The starting design was a 94-residue minibinder directed at a DUF6176 family protein from an unclassified Arthrobacter, or possibly one domain of it.

Target sequence: MECITWFVPILPGKLDEWKALIEEINGPGKEEYRRSHERLGLTREVASHMQTPQGDFVAMYQEAEDLAKAFHGLAASNDPYDVWLKEKLQEVHGITAEMLQGPLPASLLFDVTTSTSGAADRPAARPAVL

Starting design: DKYQSFTISTIERMFKETIDRNLDNAKDELDDDEIEELRKLFLEAKERYMEELNSSKSFSEDNPGQGWFIIMEFIVELAKIALEFLEEIRRKRQ

Here is the predicted structure of the unmutated complex.
């Protein structure tokens, strides 16, 4: 299981369009969004709105067995919903399919958990950061 | 391997594509002379970003986050330029 934290800007002048996208994801399009994540292998996603003096941003957390495959899978997808979603991401964030096919935007430094279930059986699987 | 950075030549190509997309998005509202004026503003921005990249004291192709950040900054910069330009054109038409 891999995870990533990163952030993206909400483009100047696109805040209302971005809010409409979030309302869709949380409402009428919720199942379509969930199914898209299942096709891509994304097992968890958390997004937070960050308002700063430099602009509006979305802080992202994502989990997958293979994050590069998930990002590249979205870029390459011809599923009608995924095509629509990529258009929205480009409109409000400027993210392109080529960016999604490229390197991941961030590198893992550490991953610490206090869970006592399945996590206790994986101590050797955690890389030491040097 | 999966954390290879964008090369400087790839970043420049993405800058050019970003310019083309923003001009394409503006075509419905702007005439040909206004599009050429906006293109000039975008090219000036690209030259500034490429000059910073080519001076290269801080840029490393081994840093994947650095390439993403630079591309995102350029995308935001062009969006700002486009927004301000369109607002000025709309104001002039009043």
């Amino acid at each position: 299981m891999e995870c990533i934290t990163w952030f993206v800007p909400i483009l100047p002048g696109k805040l209302d369009e971005w809010k409409a996208l979030i309302e869709e994801i949380n409402g009428p399009g919720k199942e379509e969004y969930r199914r898209s994540h299942e096709r891509l292998g994304l097992t968890r996603e958390v997004a937070s709105h960050m308002q700063t003096p430099q602009g509006d941003f979305v802080a992202m957390y994502q989990e997958a067995e293979d994050l590069a495959k998930a990002f590249h899978g979205l870029a390459a997808s011809n599923d009608p919903y995924d095509v629509w979603l990529k258009e929205k991401l480009q409109e409000v964030h400027g993210i392109t399919a080529e960016m999604l096919q490229g390197p991941l935007p961030a590198s893992l430094l550490f991953d610490v958990t206090t869970s006592t279930s399945g996590a206790a059986d994986r101590p050797a699987a955690r890389p030491a950061v040097l | 391997d999966k954390y290879q950075s964008f090369t400087i030549s790839t970043i420049e190509r993405m800058f050019k594509e970003t310019i083309d997309r923003n001009l394409d998005n503006a075509k419905d509202e702007l005439d040909d002379d206004e599009i050429e004026e906006l293109r000039k503003l975008f090219l000036e921005a690209k030259e500034r970003y490429m000059e910073e990249l080519n001076s290269s004291k801080s840029f490393s192709e081994d840093n994947p986050g650095q390439g993403w950040f630079i591309i995102m900054e350029f995308i935001v910069e062009l969006a700002k330029i486009a927004l301000e330009f369109l607002e000025e054109i709309r104001r002039k038409r009043q």

The binder's third helix lay along the target, with Trp68, Phe69, Ile71 and Met72 against a nonpolar surface formed by target residues 6–9, Met99 and Pro105. Further along, the helix covered the target's Pro12 loop. The binder's N-terminal loop and first helix met the stretch from target Glu98 to Leu104.

All structures and binding outcomes here were predicted by computation, and none was measured experimentally. Each mutant was built on and compared with the baseline, the best design up to that point. Replacements always refer to the binder.

## Mutant 1

Phe6Trp was predicted to be neutral. The larger ring rested on the same target residues, Met99, Gly102 and Pro103, suggesting that this loop position had room for extra bulk but gained nothing from it.

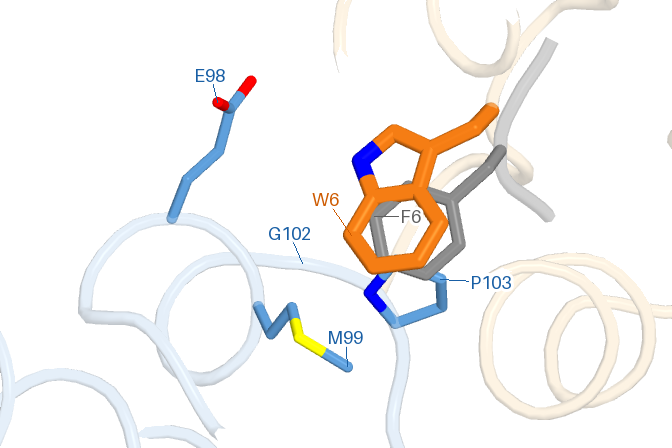
Phe6Trp beside target Met99, Gly102 and Pro103, with the old side chain gray, the new one orange and target residues blue. Throughout, dashed lines are the polar contacts of just the one model drawn; the text counts only contacts that most of the models share.

## Mutant 2

Tyr3Phe was predicted to weaken binding. Tyrosine had leaned on target Leu104, whereas phenylalanine found no lasting partner. Only the hydroxyl differed, so a polar group may have helped to position the N-terminal loop.

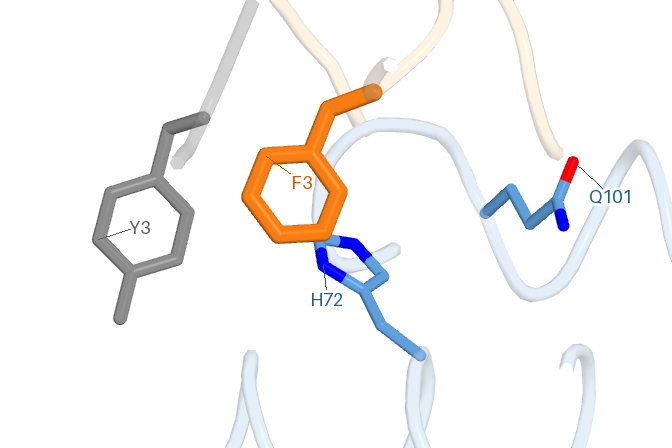
Tyr3Phe near target His72 and Gln101, with the old binder superimposed on the new pose.

## Mutant 3

Glu17Ile + Leu83Tyr was predicted to be strongly deleterious. The pair removed a negative charge near target Glu98 and enlarged a side chain touching target Pro12. Relieving repulsion might have been expected to help, but the binder could no longer be placed reliably, leaving the cause unclear.

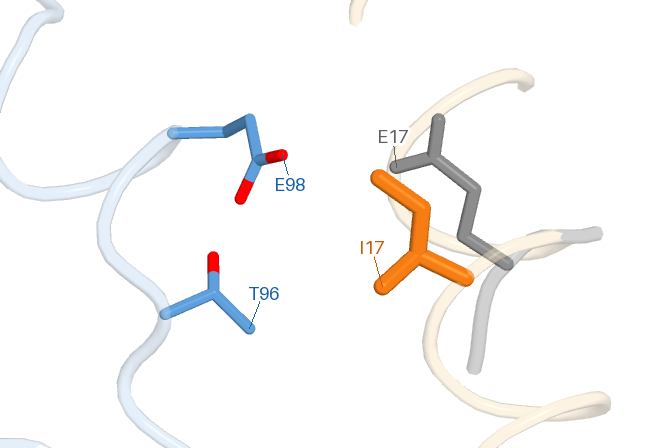
Glu17Ile near target Thr96 and Glu98.

## Mutant 4

A large loss of binding was predicted for Phe6Tyr + Met14Ile. Tyr6 gained a hydrogen bond to the backbone of target Met99, but neither new residue retained the packing against that methionine. Binder Trp68 also lost its hydrogen bond to the target Pro103 backbone. Uncovering Met99 plausibly cost more than the new bond returned.

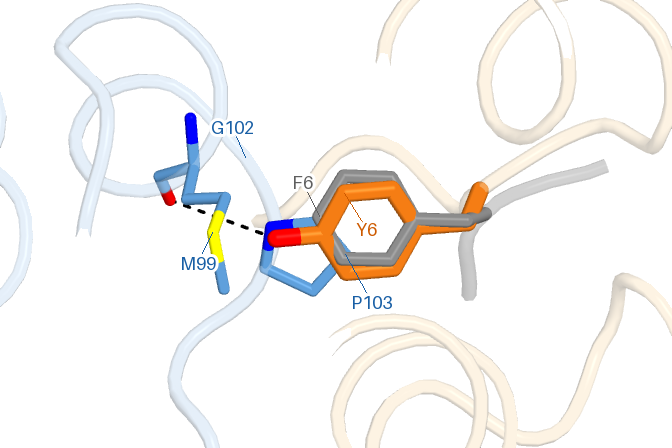
Phe6Tyr beside target Met99, Gly102 and Pro103.

## Mutant 5

Ala79Met was predicted to be deleterious. Both side chains touched target Pro12, and binder Met72 even gained a contact with target Trp6. The contacts did not explain the loss, although a long side chain may have fitted poorly where the helix passed the proline.

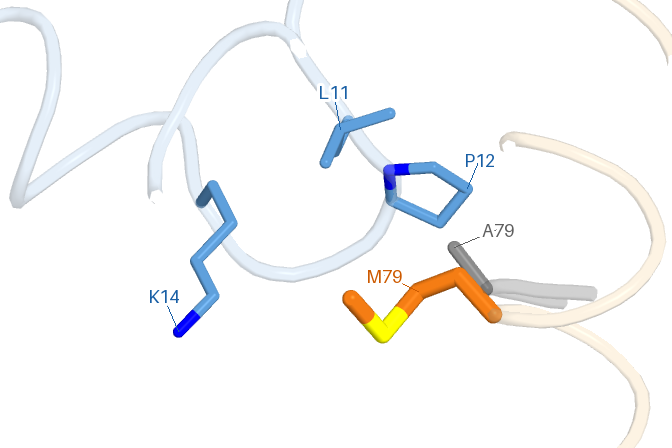
Ala79Met near target Leu11, Pro12 and Lys14.

## Mutant 6

Phe69Tyr + Ile71Val left predicted binding essentially unchanged. Tyr69 stayed on target Phe7, hydrogen-bonded to its backbone and reached target Pro105, while Val71 still met target Met99. These gains may have been offset elsewhere: binder Trp68 lost its hydrogen bond, and binder Met72 and Ile75 left target Val8 and Leu11, respectively.

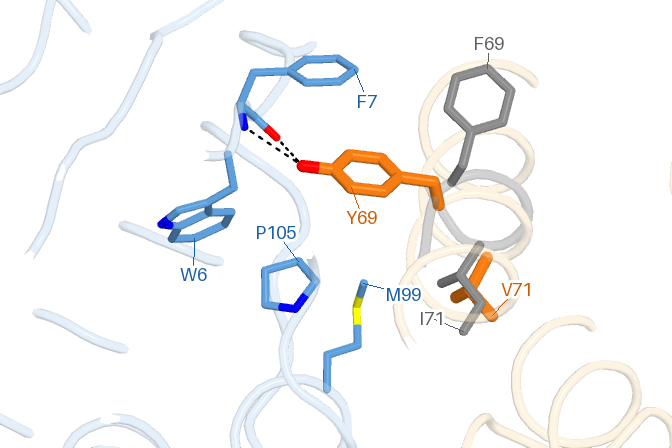
Phe69Tyr + Ile71Val with target Trp6, Phe7, Met99 and Pro105.

## Mutant 7

Met14Glu was predicted to weaken binding severely. From the first helix, methionine had covered target Glu98 and Met99. Glutamate lost the Met99 contact and brought a negative charge next to Glu98, probably combining poorer burial with repulsion.

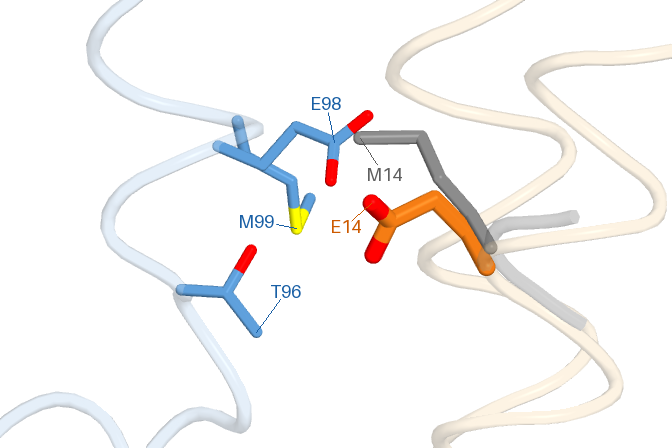
Met14Glu beside target Thr96, Glu98 and Met99.

## Mutant 8

The prediction for Tyr3Ile + Gly65Ile was deleterious. Ile3 gave up target Leu104 and only grazed target residues 101–103. In the third helix, Ile65 packed against target Pro105 and Ala106, where glycine had made little contact. The added packing did not make the pair favorable, and either replacement could have been responsible.

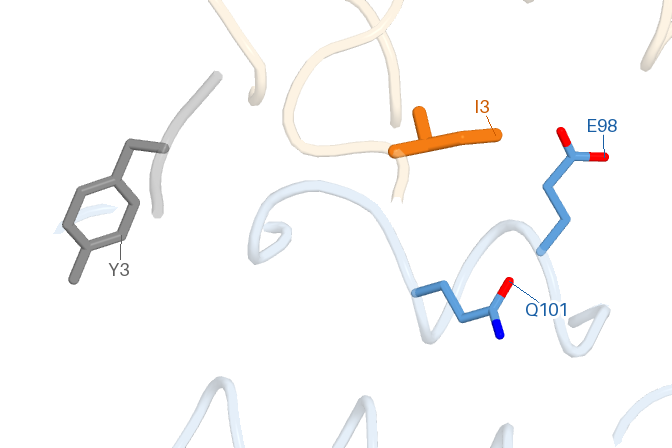
Tyr3Ile near target Glu98 and Gln101, with the old binder overlaid on the new pose.

## Mutant 9

Ser5Asp + Arg13Leu was predicted to weaken binding. Position 5 remained at the fringe of target Pro103, while leucine could not reproduce the arginine's salt bridge to target Glu98. Loss of that charge pair was the likelier cause, though it was not tested alone.

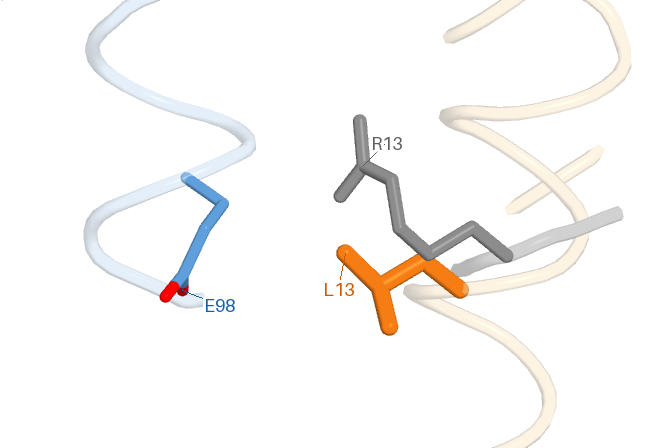
Arg13Leu near target Glu98.

## Mutant 10

Met14Asn was predicted to be highly deleterious. The packing on target Glu98 and Met99 gave way to an uncertain binding arrangement. Since asparagine is uncharged, repulsion was not needed for a large loss here, which pointed to methionine's long nonpolar side chain as the useful feature.

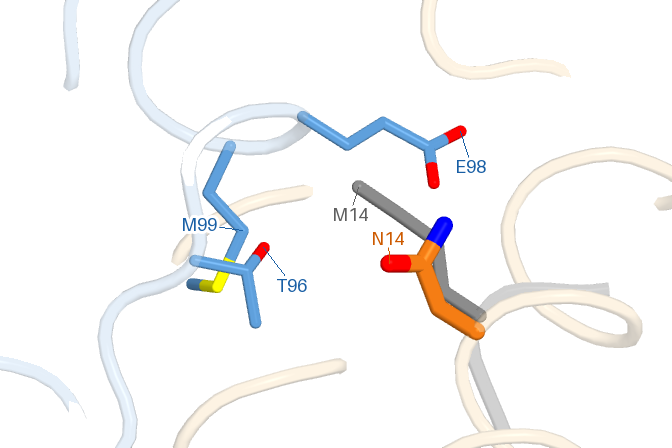
Met14Asn near target Thr96, Glu98 and Met99.

## Mutant 11

Tyr3Asn + Gln4Glu was predicted to be neutral. Asn3 exchanged the contact with target Leu104 for a faint one with target Pro103, and Glu4 lost glutamine's marginal contact with that proline. An aromatic ring at position 3 thus appeared dispensable, at least in this pair.

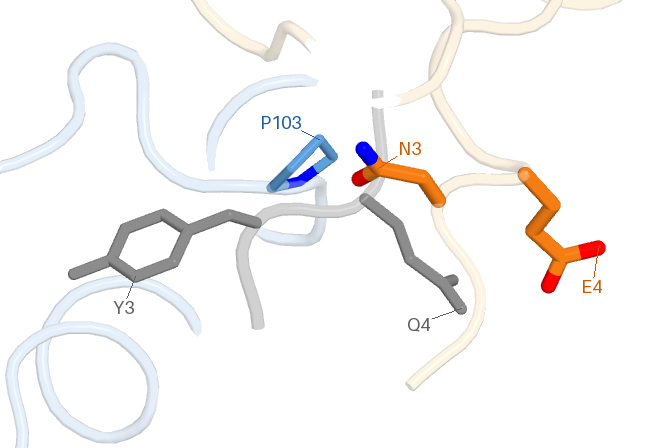
Tyr3Asn + Gln4Glu near target Pro103, with the old binder superimposed on the new pose.

## Mutant 12

No appreciable change in binding was predicted for Tyr3Gln + Leu83Ile. Gln3 settled on target Pro103 instead of Leu104, and Ile83 preserved the nonpolar contact with target Pro12. Every tolerated residue at position 3 carried a polar group, although partner replacements made this inference tentative.

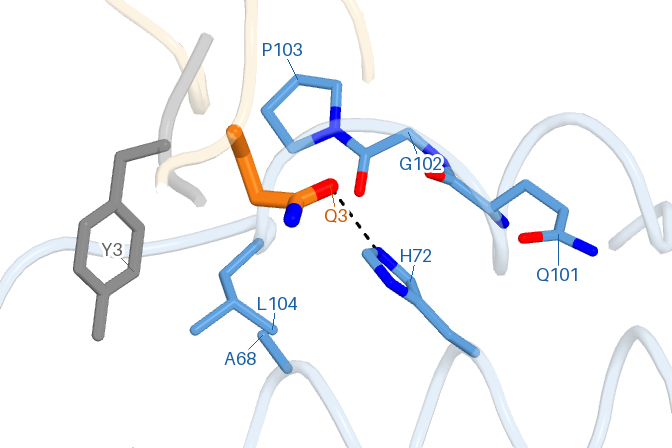
Tyr3Gln near target His72, Pro103 and Leu104, with the old binder overlaid on the new pose.

## Mutant 13

Gln4Glu + Ile75Lys was predicted to strengthen binding and became the baseline. Position 4 still only brushed target Pro103. Isoleucine had packed on target Leu11 and Gly94; lysine left Leu11, stayed against Gly94 and hydrogen-bonded to its backbone. A flexible chain ending in an amine suits an accessible carbonyl, making Lys75 the more plausible contributor, though it was never isolated.

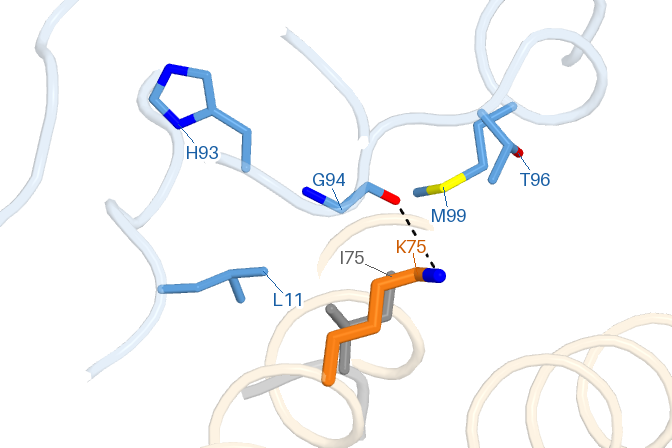
Ile75Lys among target Leu11, His93, Gly94 and Thr96.

## Mutant 14

Against the new baseline, Phe6Leu + Lys80Trp was predicted to be deleterious. Leu6 kept target Pro103 but lost Met99 and Gly102, while Trp80 touched target Pro12 as lysine had. Binder Tyr3 gained a contact with Pro103. Leucine may have been too small to span the surface that phenylalanine and tryptophan both covered.

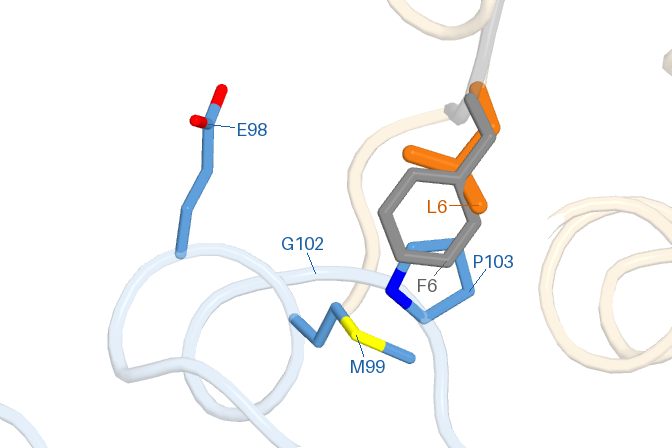
Phe6Leu beside target Met99, Gly102 and Pro103.

## Mutant 15

Trp68Val + Met72Ile was predicted to weaken binding greatly. In the baseline, Trp68 contacted target Trp6, Ile95, Met99 and Pro105 and hydrogen-bonded to the Pro103 backbone, while Met72 covered target Val8, Pro9, Ile95 and Met99. The mutant had no well-defined placement. Shorter, β-branched side chains probably could not fill this central region, and valine offered no side-chain hydrogen bond.

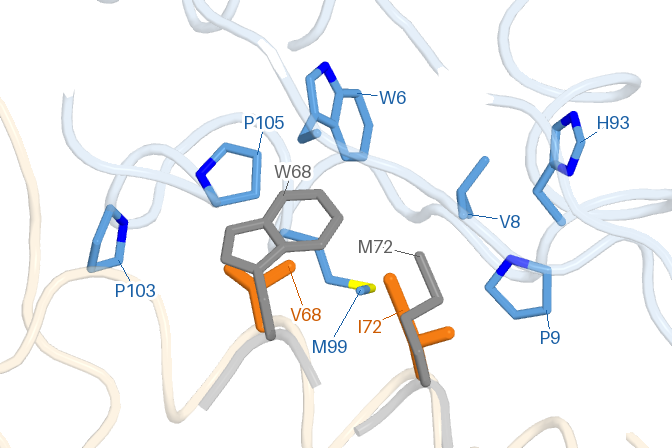
Trp68Val + Met72Ile near target Trp6, Val8, Pro9, Met99 and Pro105.

## Mutant 16

For Arg21Gln + Lys80Glu, the prediction was strongly deleterious. Arg21 had rested on target Gln90 and Lys80 on target Pro12, but the mutant's position on the target was unresolved. Both replacements made the binder more negative, possibly a disadvantage near the target's glutamates, although neither original residue had formed a salt bridge with the target.

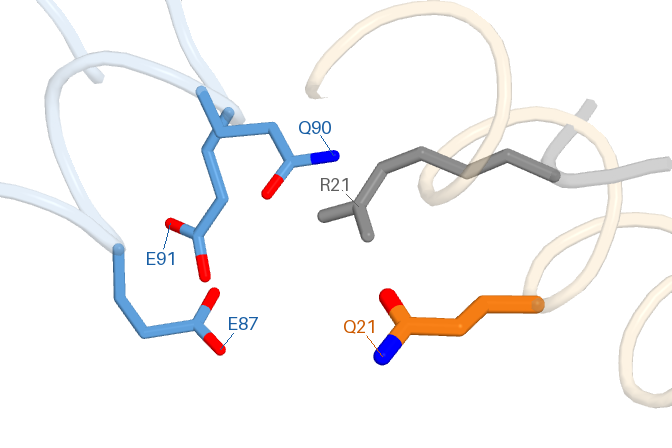
Arg21Gln near target Glu87, Gln90 and Glu91, with the mutant superimposed on the earlier pose.

## Mutant 17

Phe69Arg was predicted to weaken binding sharply. Phenylalanine had lain against target Phe7, and with arginine no dependable complex emerged. Together with the tolerance of tyrosine in mutant 6, this suggested that the site favored an aromatic ring over a flexible, charged chain.

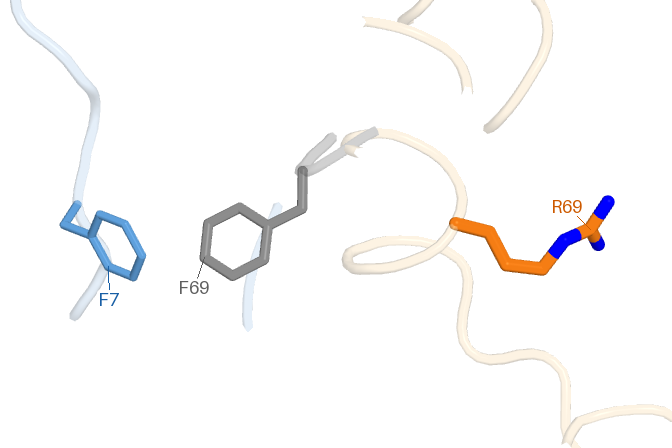
Phe69Arg near target Phe7, with the mutant overlaid on the earlier pose.

## Mutant 18

Met72Gln + Lys80Leu was predicted to be very deleterious. The replacements put an amide where methionine had met target Val8, Pro9, Ile95 and Met99, and removed a charge beside target Pro12. The modelled docking became unreliable. Burying a polar group could account for this, but every mutant altering Lys80 had also fared worse, so the effects could not be separated.

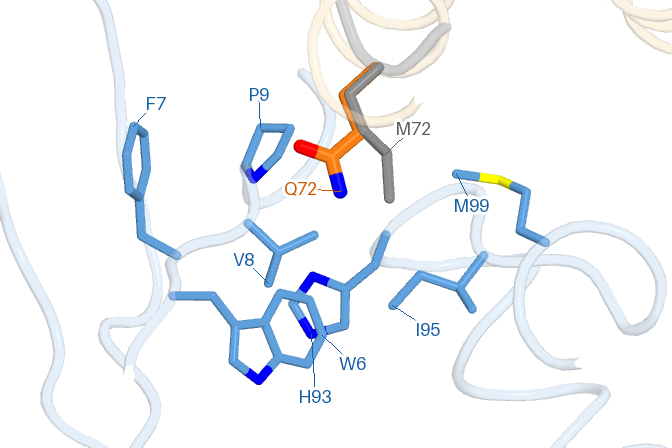
Met72Gln near target Val8, Pro9, Ile95 and Met99.

## Mutant 19

Pro64Ser was predicted to be beneficial and was carried forward. Serine retained the third helix's contact with target Pro103 and added a hydrogen bond to the backbone of target Leu104. Proline has no hydrogen-bond donor, so the gain probably came from pairing with the target's main chain without sacrificing packing.

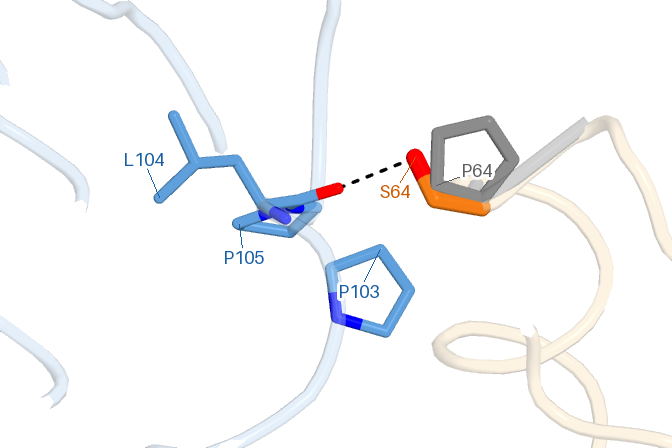
Pro64Ser beside target Pro103, Leu104 and Pro105.

## The final design and the target's preferences

The best design combined Gln4Glu + Pro64Ser + Ile75Lys and was predicted to bind far more strongly than the starting design, through a well-defined interface.

Final design: DKYESFTISTIERMFKETIDRNLDNAKDELDDDEIEELRKLFLEAKERYMEELNSSKSFSEDNSGQGWFIIMEFKVELAKIALEFLEEIRRKRQ

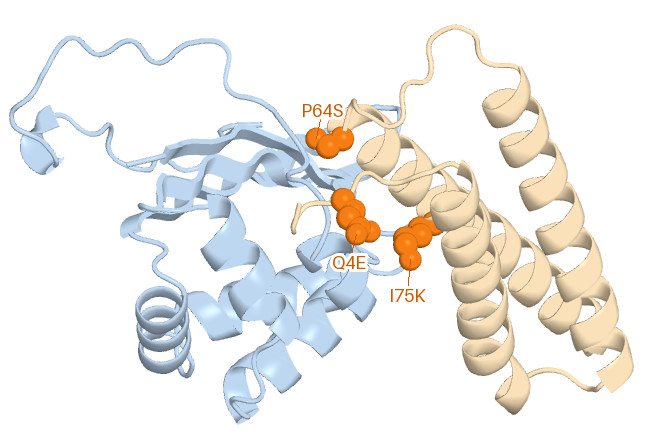
The final complex, with the target pale blue, the binder pale orange and side chains differing from the start as orange spheres.

Overall, the predictions favored a nonpolar core around target Met99 and the nearby strand residues. On the binder, this meant long nonpolar side chains at Met14 and Met72, a large aromatic hydrogen-bond donor at Trp68, and aromatic rings at positions 6 and 69. Around that core they favored polar partners for the target: Ser64 for the Leu104 backbone and, on evidence from paired replacements, Lys75 for the Gly94 backbone and Arg13 for Glu98. Near target Pro12, they supported keeping binder Ala79 small and, less certainly, retaining Lys80.

The predictions disfavored polar residues at binder position 14, arginine at 69, purely nonpolar residues at 3, and combinations that shrank the core side chains. Extra contacts alone did not ensure a predicted gain; both improvements added a hydrogen bond to the target's backbone while leaving the core residues in place.